# Side-chain replacements in a minibinder against PrtN

The target is the pyocin activator protein PrtN from Marinobacterium.

Target sequence: MSTQPKEKPRTKTLFMLMAEFDGAPAVELKRCYHYLGYDTAAHAERDACERGLEVPCFRSRNSQKSKRMVHLEDLAKHIDRYAEAARDEFNKIHGRAA

Starting binder sequence: SDEEDMEEGIRLVREAAGRASEDRLRRMISGFEEHLAELERSKDRDPELARAKKRAIAFLKRLLAQ

In silico complex, binder last:
């Protein structure tokens, strides 16, 4: 059980995504799948269906044919999480203290 | 720090906006205003983030007015 403050993305990451996606509160999976590590939207959709994504996603309406959407804040948190993990691994390999 | 991160966020918006068409600037302003409204309605208020969003909106509006 965590007692940490509520996780929030870095402002720079959120603002970057807001700038890219014109401030939309959520973005279609077909427009953001590359931030989740997928080469194509089809691969992202398949994983969402079969295994789930590493971020929450939702349908734009109550229909399996509707678009899968991802909140920009959740996308930003995902980017931050992977960037921090990469930085930690870099520092471990190169013997740096943060 | 949080302040440095916020300044970097504003800088990134300025860079993107400098390349944006008028139509895109209008969409960015509308989107940032919606994000600000949602933040100001939430119980988890963040006045520093609200201020940063207001600064970005003001900058975008100045660019549109040129």
């Amino acid at each position: 059980m965590s007692t940490q403050p509520k996780e929030k993305p870095r402002t720079k990451t959120l603002f970057m995504l807001m700038a890219e996606f014109d401030g939309a509160p959520a973005v279609e999976l077909k427009r953001c799948y590359h931030y989740l590590g997928y080469d194509t939207a089809a691969h992202a959709e398949r994983d969402a269906c079969e295994r789930g994504l590493e971020v929450p996603c939702f349908r734009s309406r109550n229909s399996q044919k509707s678009k899968r959407m991802v909140h920009l804040e959740d996308l930003a948190k995902h980017i931050d999480r992977y960037a921090e993990a990469a930085r930690d691994e870099f520092n471990k390999i190169h013997g740096r203290a943060a | 720090s949080d302040e440095e991160d916020m300044e970097e966020g504003i800088r990134l918006v300025r860079e993107a906006a400098g390349r944006a068409s008028e139509d895109r600037l209008r969409r960015m302003i509308s989107g940032f205003e919606e994000h600000l409204a949602e933040l100001e309605r939430s119980k988890d208020r963040d006045p520093e983030l609200a201020r940063a969003k207001k600064r970005a909106i003001a900058f975008l509006k100045r660019l549109l007015a040129q």

All structures here were generated by modelling, and the effects on binding were predicted from those interfaces rather than measured.

## F32E/A56S

In the starting binder, F32 on helix 2 packed against target F15 and M18, while A56 on helix 3 only grazed F15. Replacing both was predicted to weaken binding greatly, and the starting design remained the current lead. The variant had no reliable pose. Putting a charged glutamate against two nonpolar side chains was the likelier problem, although the serine may have contributed.

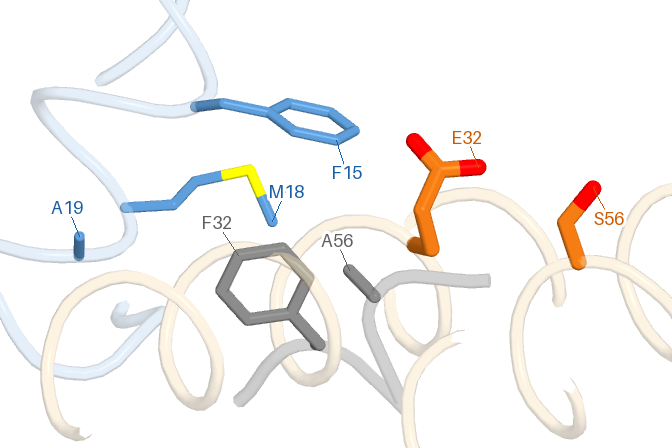
F32E/A56S laid onto the earlier pose near target F15, M18 and A19, with old side chains gray, new ones orange and target residues blue. Only one of the repeated predictions is pictured each time, with dashes for its possible hydrogen bonds; the text counts only contacts that most of the models share.

## R27D/D46Y

Binder R27, on helix 2, formed a salt bridge with target D22, and D46, in a loop, formed another with target K8. This variant scored far below the current lead and could not be placed with confidence. Aspartate at 27 would repel D22, and tyrosine at 46 has no charge to offer K8, so either replacement could account for the loss.

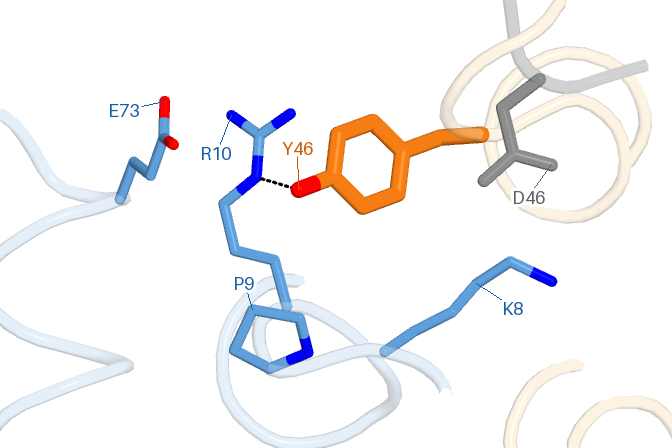
D46Y with target K8, P9, R10 and E73.

## M6S/G9N

On binder helix 1, M6 rested on target T11, and G9 lay just within reach of T11, K12 and F15. The pair was predicted to impair binding severely, and no dependable pose emerged. Glycine lets a helix approach its partner closely, so asparagine may have crowded the interface, while serine was perhaps too short to reach T11.

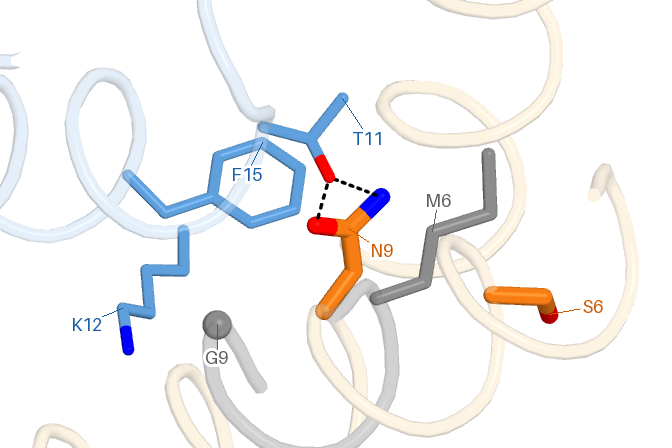
M6S/G9N with target T11, K12 and F15.

## D5T/R24N

Binder D5, on helix 1, made a salt bridge with target R10 and hydrogen bonds to the backbone of T11 and K12. R24, on helix 2, paired with target D22 and hydrogen-bonded to the backbone of A19. The variant was predicted to bind far more weakly, and its placement was uncertain. Two neutral replacements had removed the charge from two salt bridges, which probably mattered.

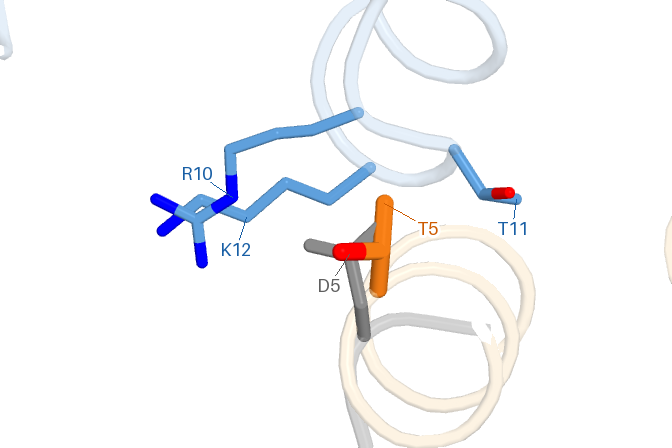
D5T laid onto the earlier pose beside target R10, T11 and K12.

## E38V/A52L

Binder E38, on helix 2, brushed target P25, and A52, on helix 3, packed against target F15. Together the replacements were predicted to strengthen binding, and this variant became the current lead.

L52 still lay against F15, whereas V38 made no consistent target contact. Elsewhere, binder L12 moved from target K12 to M16 and binder F32 gained target G23, while binder M28 lost target A19. Leucine may have covered the F15 ring better than alanine, but its effect was not separated from that of the valine.

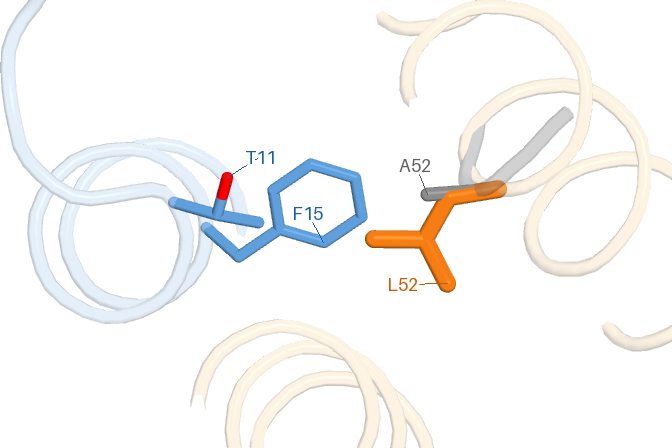
A52L with target T11 and F15.

## M6R/A16V

Both positions lay on binder helix 1, where M6 touched target T11 and A16 touched target A19. The variant scored above the current lead and took its place, keeping E38V/A52L. R6 and V16 had the same partners as before, so the contacts did not explain the gain. Valine may have filled the space beside A19 more fully, and arginine's long stem could have stood in for methionine.

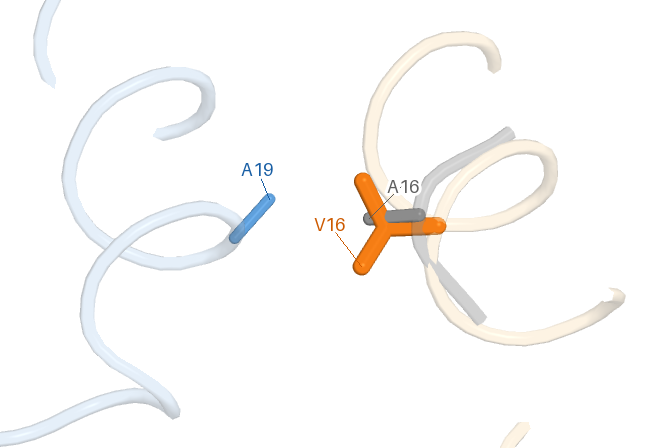
A16V beside target A19.

## R24I/E34M

Binder R24 engaged target D22 and the A19 backbone, while E34, also on helix 2, lay against target P25. Binding was predicted to weaken sharply, and the modelling gave no trustworthy pose. An isoleucine side chain can form neither a salt bridge nor a hydrogen bond, which made position 24 the more obvious suspect.

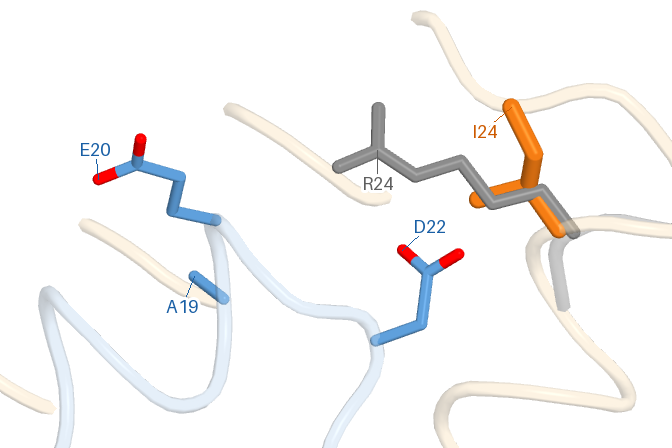
R24I laid onto the earlier pose near target A19, E20 and D22.

## D5A/F32S

Binder D5 paired with target R10 and the neighbouring backbone, and F32 covered target F15, M18 and G23. With both shortened, the variant fell far below the current lead and lacked a credible pose. It had given up a polar attachment and a large nonpolar surface at once, so their separate costs could not be judged.

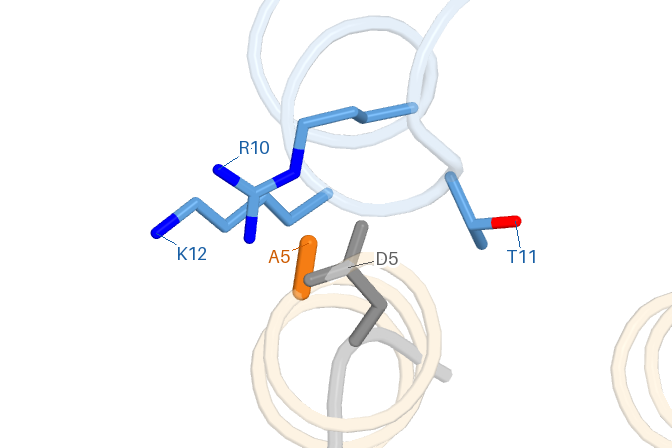
D5A laid onto the earlier pose beside target R10, T11 and K12.

## R24H/R27E

Binder R24 and R27 sat about one helical turn apart, and both formed salt bridges with target D22. These replacements were predicted to impair binding heavily, leaving the pose unresolved. Histidine is shorter than arginine and mostly neutral, and glutamate is negative, so D22 would probably have faced repulsion where it once had two positive partners.

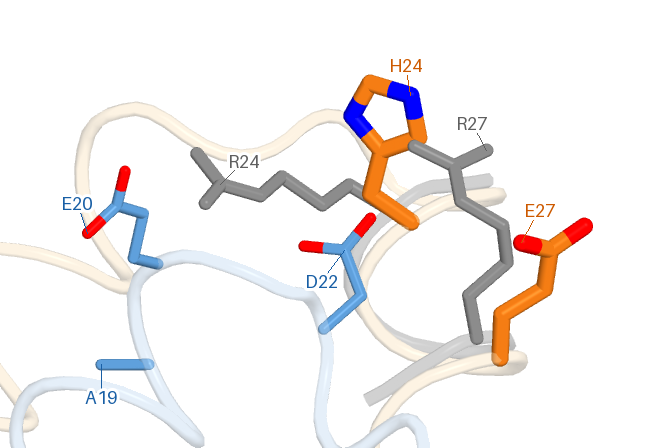
R24H/R27E laid onto the earlier pose near target A19, E20 and D22.

## M28H/K53F

Binder M28, on helix 2, lay against target D22, and K53, on helix 3, against target F15. Much weaker binding was predicted, with no convincing arrangement of the two proteins. Both replacements put rigid rings where flexible chains had been, and these may have fitted poorly. Simply placing an aromatic residue near F15 was not enough.

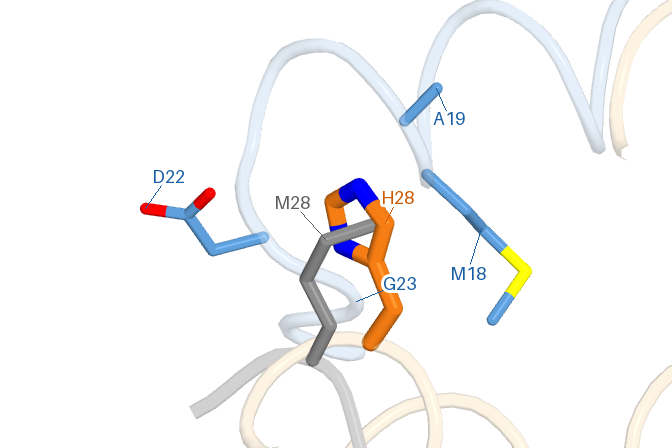
M28H with target M18, A19, D22 and G23.

## D5Q/A56Y

Binder D5 held its salt bridge with target R10, while A56 sat at the edge of target F15. The variant scored far below the current lead and could not be reliably positioned. Glutamine can hydrogen-bond but lacks aspartate's charge, and tyrosine may have been too bulky for the space that alanine occupied.

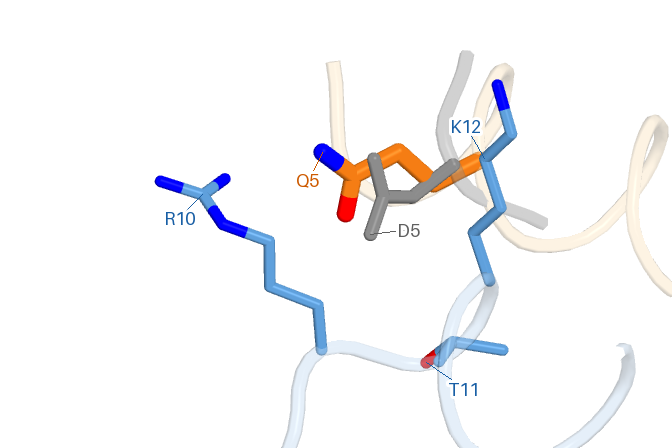
D5Q with target R10, T11 and K12.

## R27K/F32V

Binder R27 paired with target D22, and F32 spanned target F15, M18 and G23. Predicted binding dropped steeply, and no pose was well supported. These replacements preserved positive charge and nonpolar character, respectively, which suggested that shape also counted. Valine has much less reach than phenylalanine, and lysine lacks arginine's broad hydrogen-bonding group.

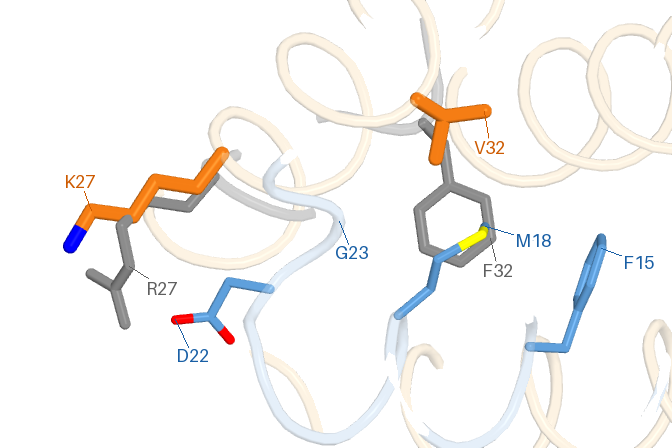
R27K/F32V with target F15, M18, D22 and G23.

## R24K/A56L

Binder R24 contacted target D22 and the A19 backbone, and A56 made only glancing contact with target F15. The pair was predicted to weaken binding greatly.

Yet K24 kept both the salt bridge and the hydrogen bond, and L56 packed against F15. The losses appeared elsewhere, between binder L12 and target M16, binder M28 and target D22, and binder H35 and target G23. One or both replacements may have nudged the binder out of its close fit, even though each looked sound locally.

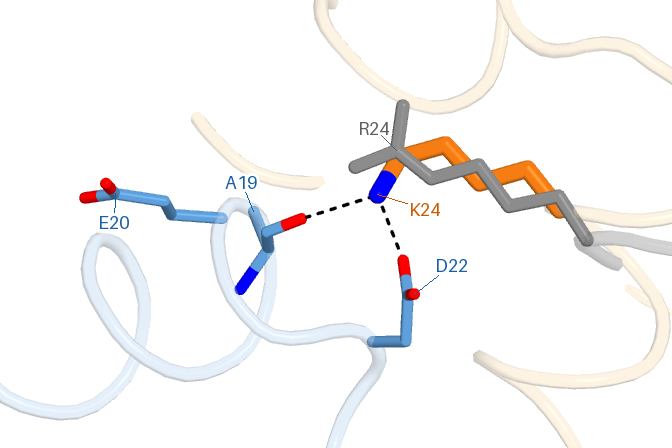
R24K with target A19, E20 and D22.

## R24K/F32H

Here the salt-bridging binder R24 was changed along with F32, the ring lying on target F15, M18 and G23. This variant was predicted to bind much more weakly than the current lead, and its pose was uncertain. Histidine's smaller, more polar ring may have suited that patch poorly, but R24K had also been part of the previous loss and could not be excluded.

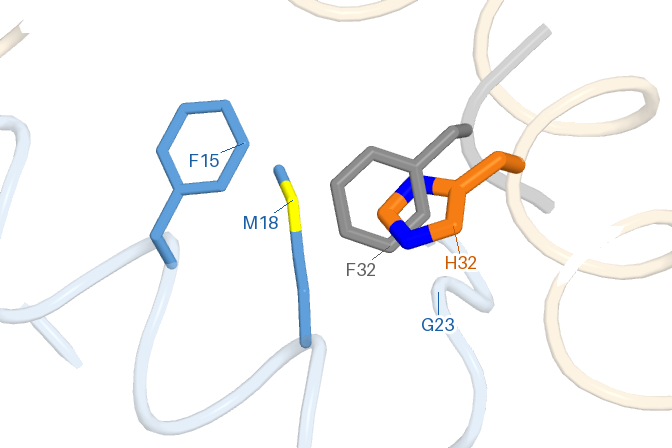
F32H with target F15, M18 and G23.

## L12A/H35S

Binder L12, on helix 1, packed against target M16. H35, on helix 2, touched target M18, G23, P25 and L72 and hydrogen-bonded to the backbone of G23 and A24. Shortening both was predicted to improve binding, and the variant became the current lead, retaining the earlier accepted replacements.

A12 still reached M16, while S35 only skimmed M18, G23 and P25 and lost the hydrogen bonds. Meanwhile, binder V38 gained contact with target P25, and binder L49 with target L14. Removing bulk may have let the helices settle more favorably, although neither replacement was tested alone.

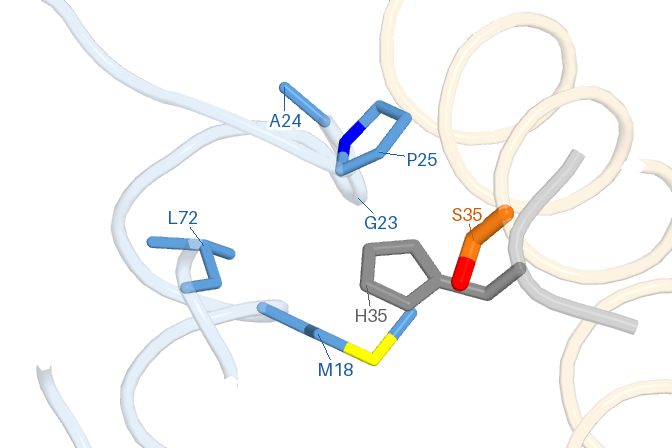
H35S with target M18, G23, A24, P25 and L72.

## D5R/L52Q

Binder D5 lay against target R10 and K12, with a salt bridge to R10, and L52 packed on target F15. The replacements were predicted to impair binding severely, and no reliable pose was found. Arginine would bring positive charge toward two basic residues, and glutamine would set a polar amide against an aromatic ring. Either could have been costly.

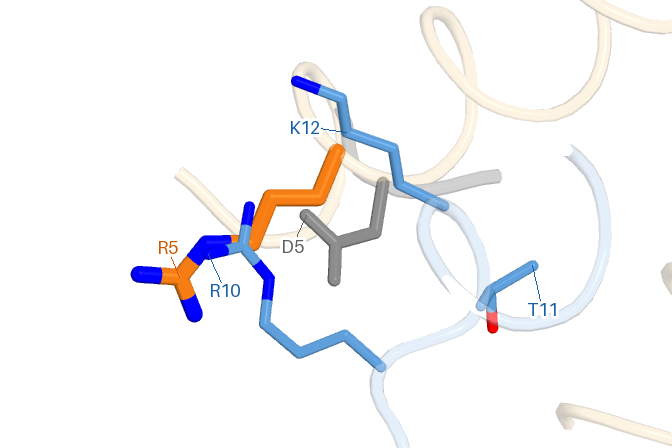
D5R with target R10, T11 and K12.

## V16W/M28P

Binder V16 touched target A19, and M28 touched target D22. The variant scored far below the current lead, without a dependable placement on the target. Tryptophan may have overfilled the space beside A19. Proline lacks the backbone NH that a helix needs for hydrogen bonding, so it may also have distorted helix 2.

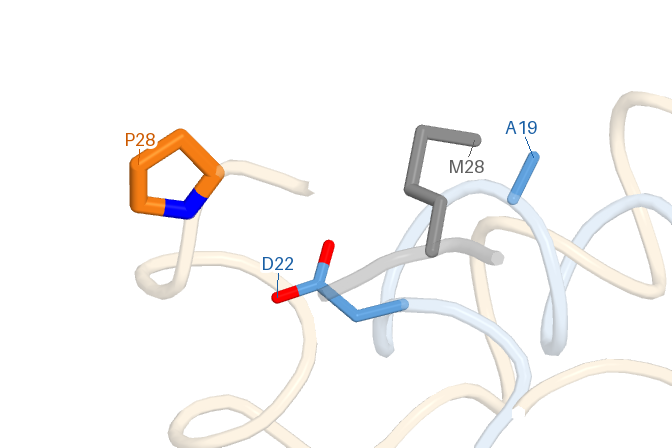
M28P laid onto the earlier pose near target A19 and D22.

## E8D/F32M

Binder E8, on helix 1, lay along target K12, and F32 covered target F15, M18 and G23. A large loss of binding strength was predicted.

D8 still touched K12, and M32 kept M18 and G23 but no longer reached F15. Binder V13 picked up F15, while binder R24 lost a hydrogen bond to the backbone of target E20. Methionine seemed an incomplete substitute for the flat ring, though the shorter acid at 8 may have shared responsibility.

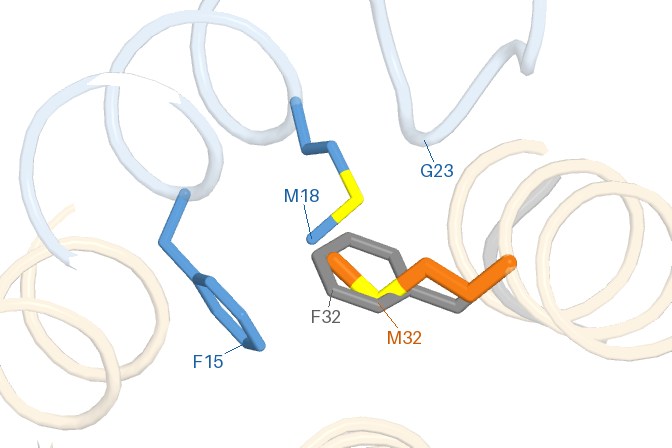
F32M with target F15, M18 and G23.

## K53E/A56D

On binder helix 3, K53 packed against target F15 and M18, and A56 grazed F15. This variant was predicted to bind far more weakly, so the current lead was kept.

E53 retained only F15, and D56 remained at its edge. Binder R6 gained target T11 and binder V13 gained F15, but binder F32 lost F15. Two acids beside a nonpolar patch may have disturbed its packing. As in the preceding variant, the V13 contact did not appear to compensate.

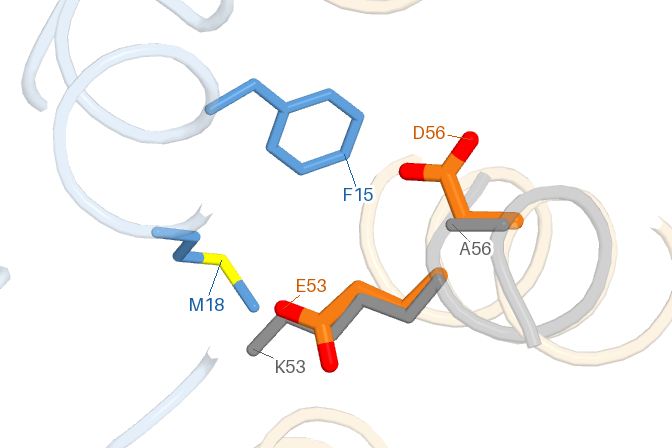
K53E/A56D with target F15 and M18.

## The final design

The best design overall carried M6R/L12A/A16V/H35S/E38V/A52L. It scored far above the starting binder, and its interface was modelled with confidence.

Final binder sequence: SDEEDREEGIRAVREVAGRASEDRLRRMISGFEESLAVLERSKDRDPELARLKKRAIAFLKRLLAQ

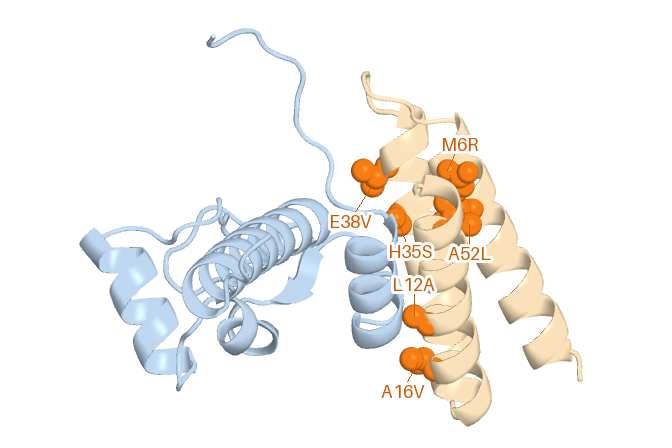
The whole final complex, with the target pale blue, the binder pale orange and side chains that differ from the start as orange spheres.

## What the target wants from a binder

The predictions favored close nonpolar packing around target F15 and M18. Binder F32 spanned both, supported by L49, L52 and the long chain of K53. Every variant that replaced F32 fared much worse, even with another nonpolar residue. Modest side chains suited the rest of this face, with binder A12 against target M16, V16 against target A19 and V38 against target P25, alongside a small serine at 35.

Around that patch, the predictions favored complementary charges: binder D5 for target R10, D46 for target K8, and R24 and R27 for target D22, with binder M28 packed beside it. R24 also hydrogen-bonded to the target backbone at A19 and E20. Variants with lysine in place of either arginine scored far lower.

The predictions argued against removing or reversing those charges, placing acids near target F15, enlarging binder G9 or A56, and putting tryptophan at 16 or proline in helix 2. Because every variant changed two positions, these preferences remain inferences, best supported at binder positions 5, 24, 27, 32 and 56, where several different pairings all scored far lower.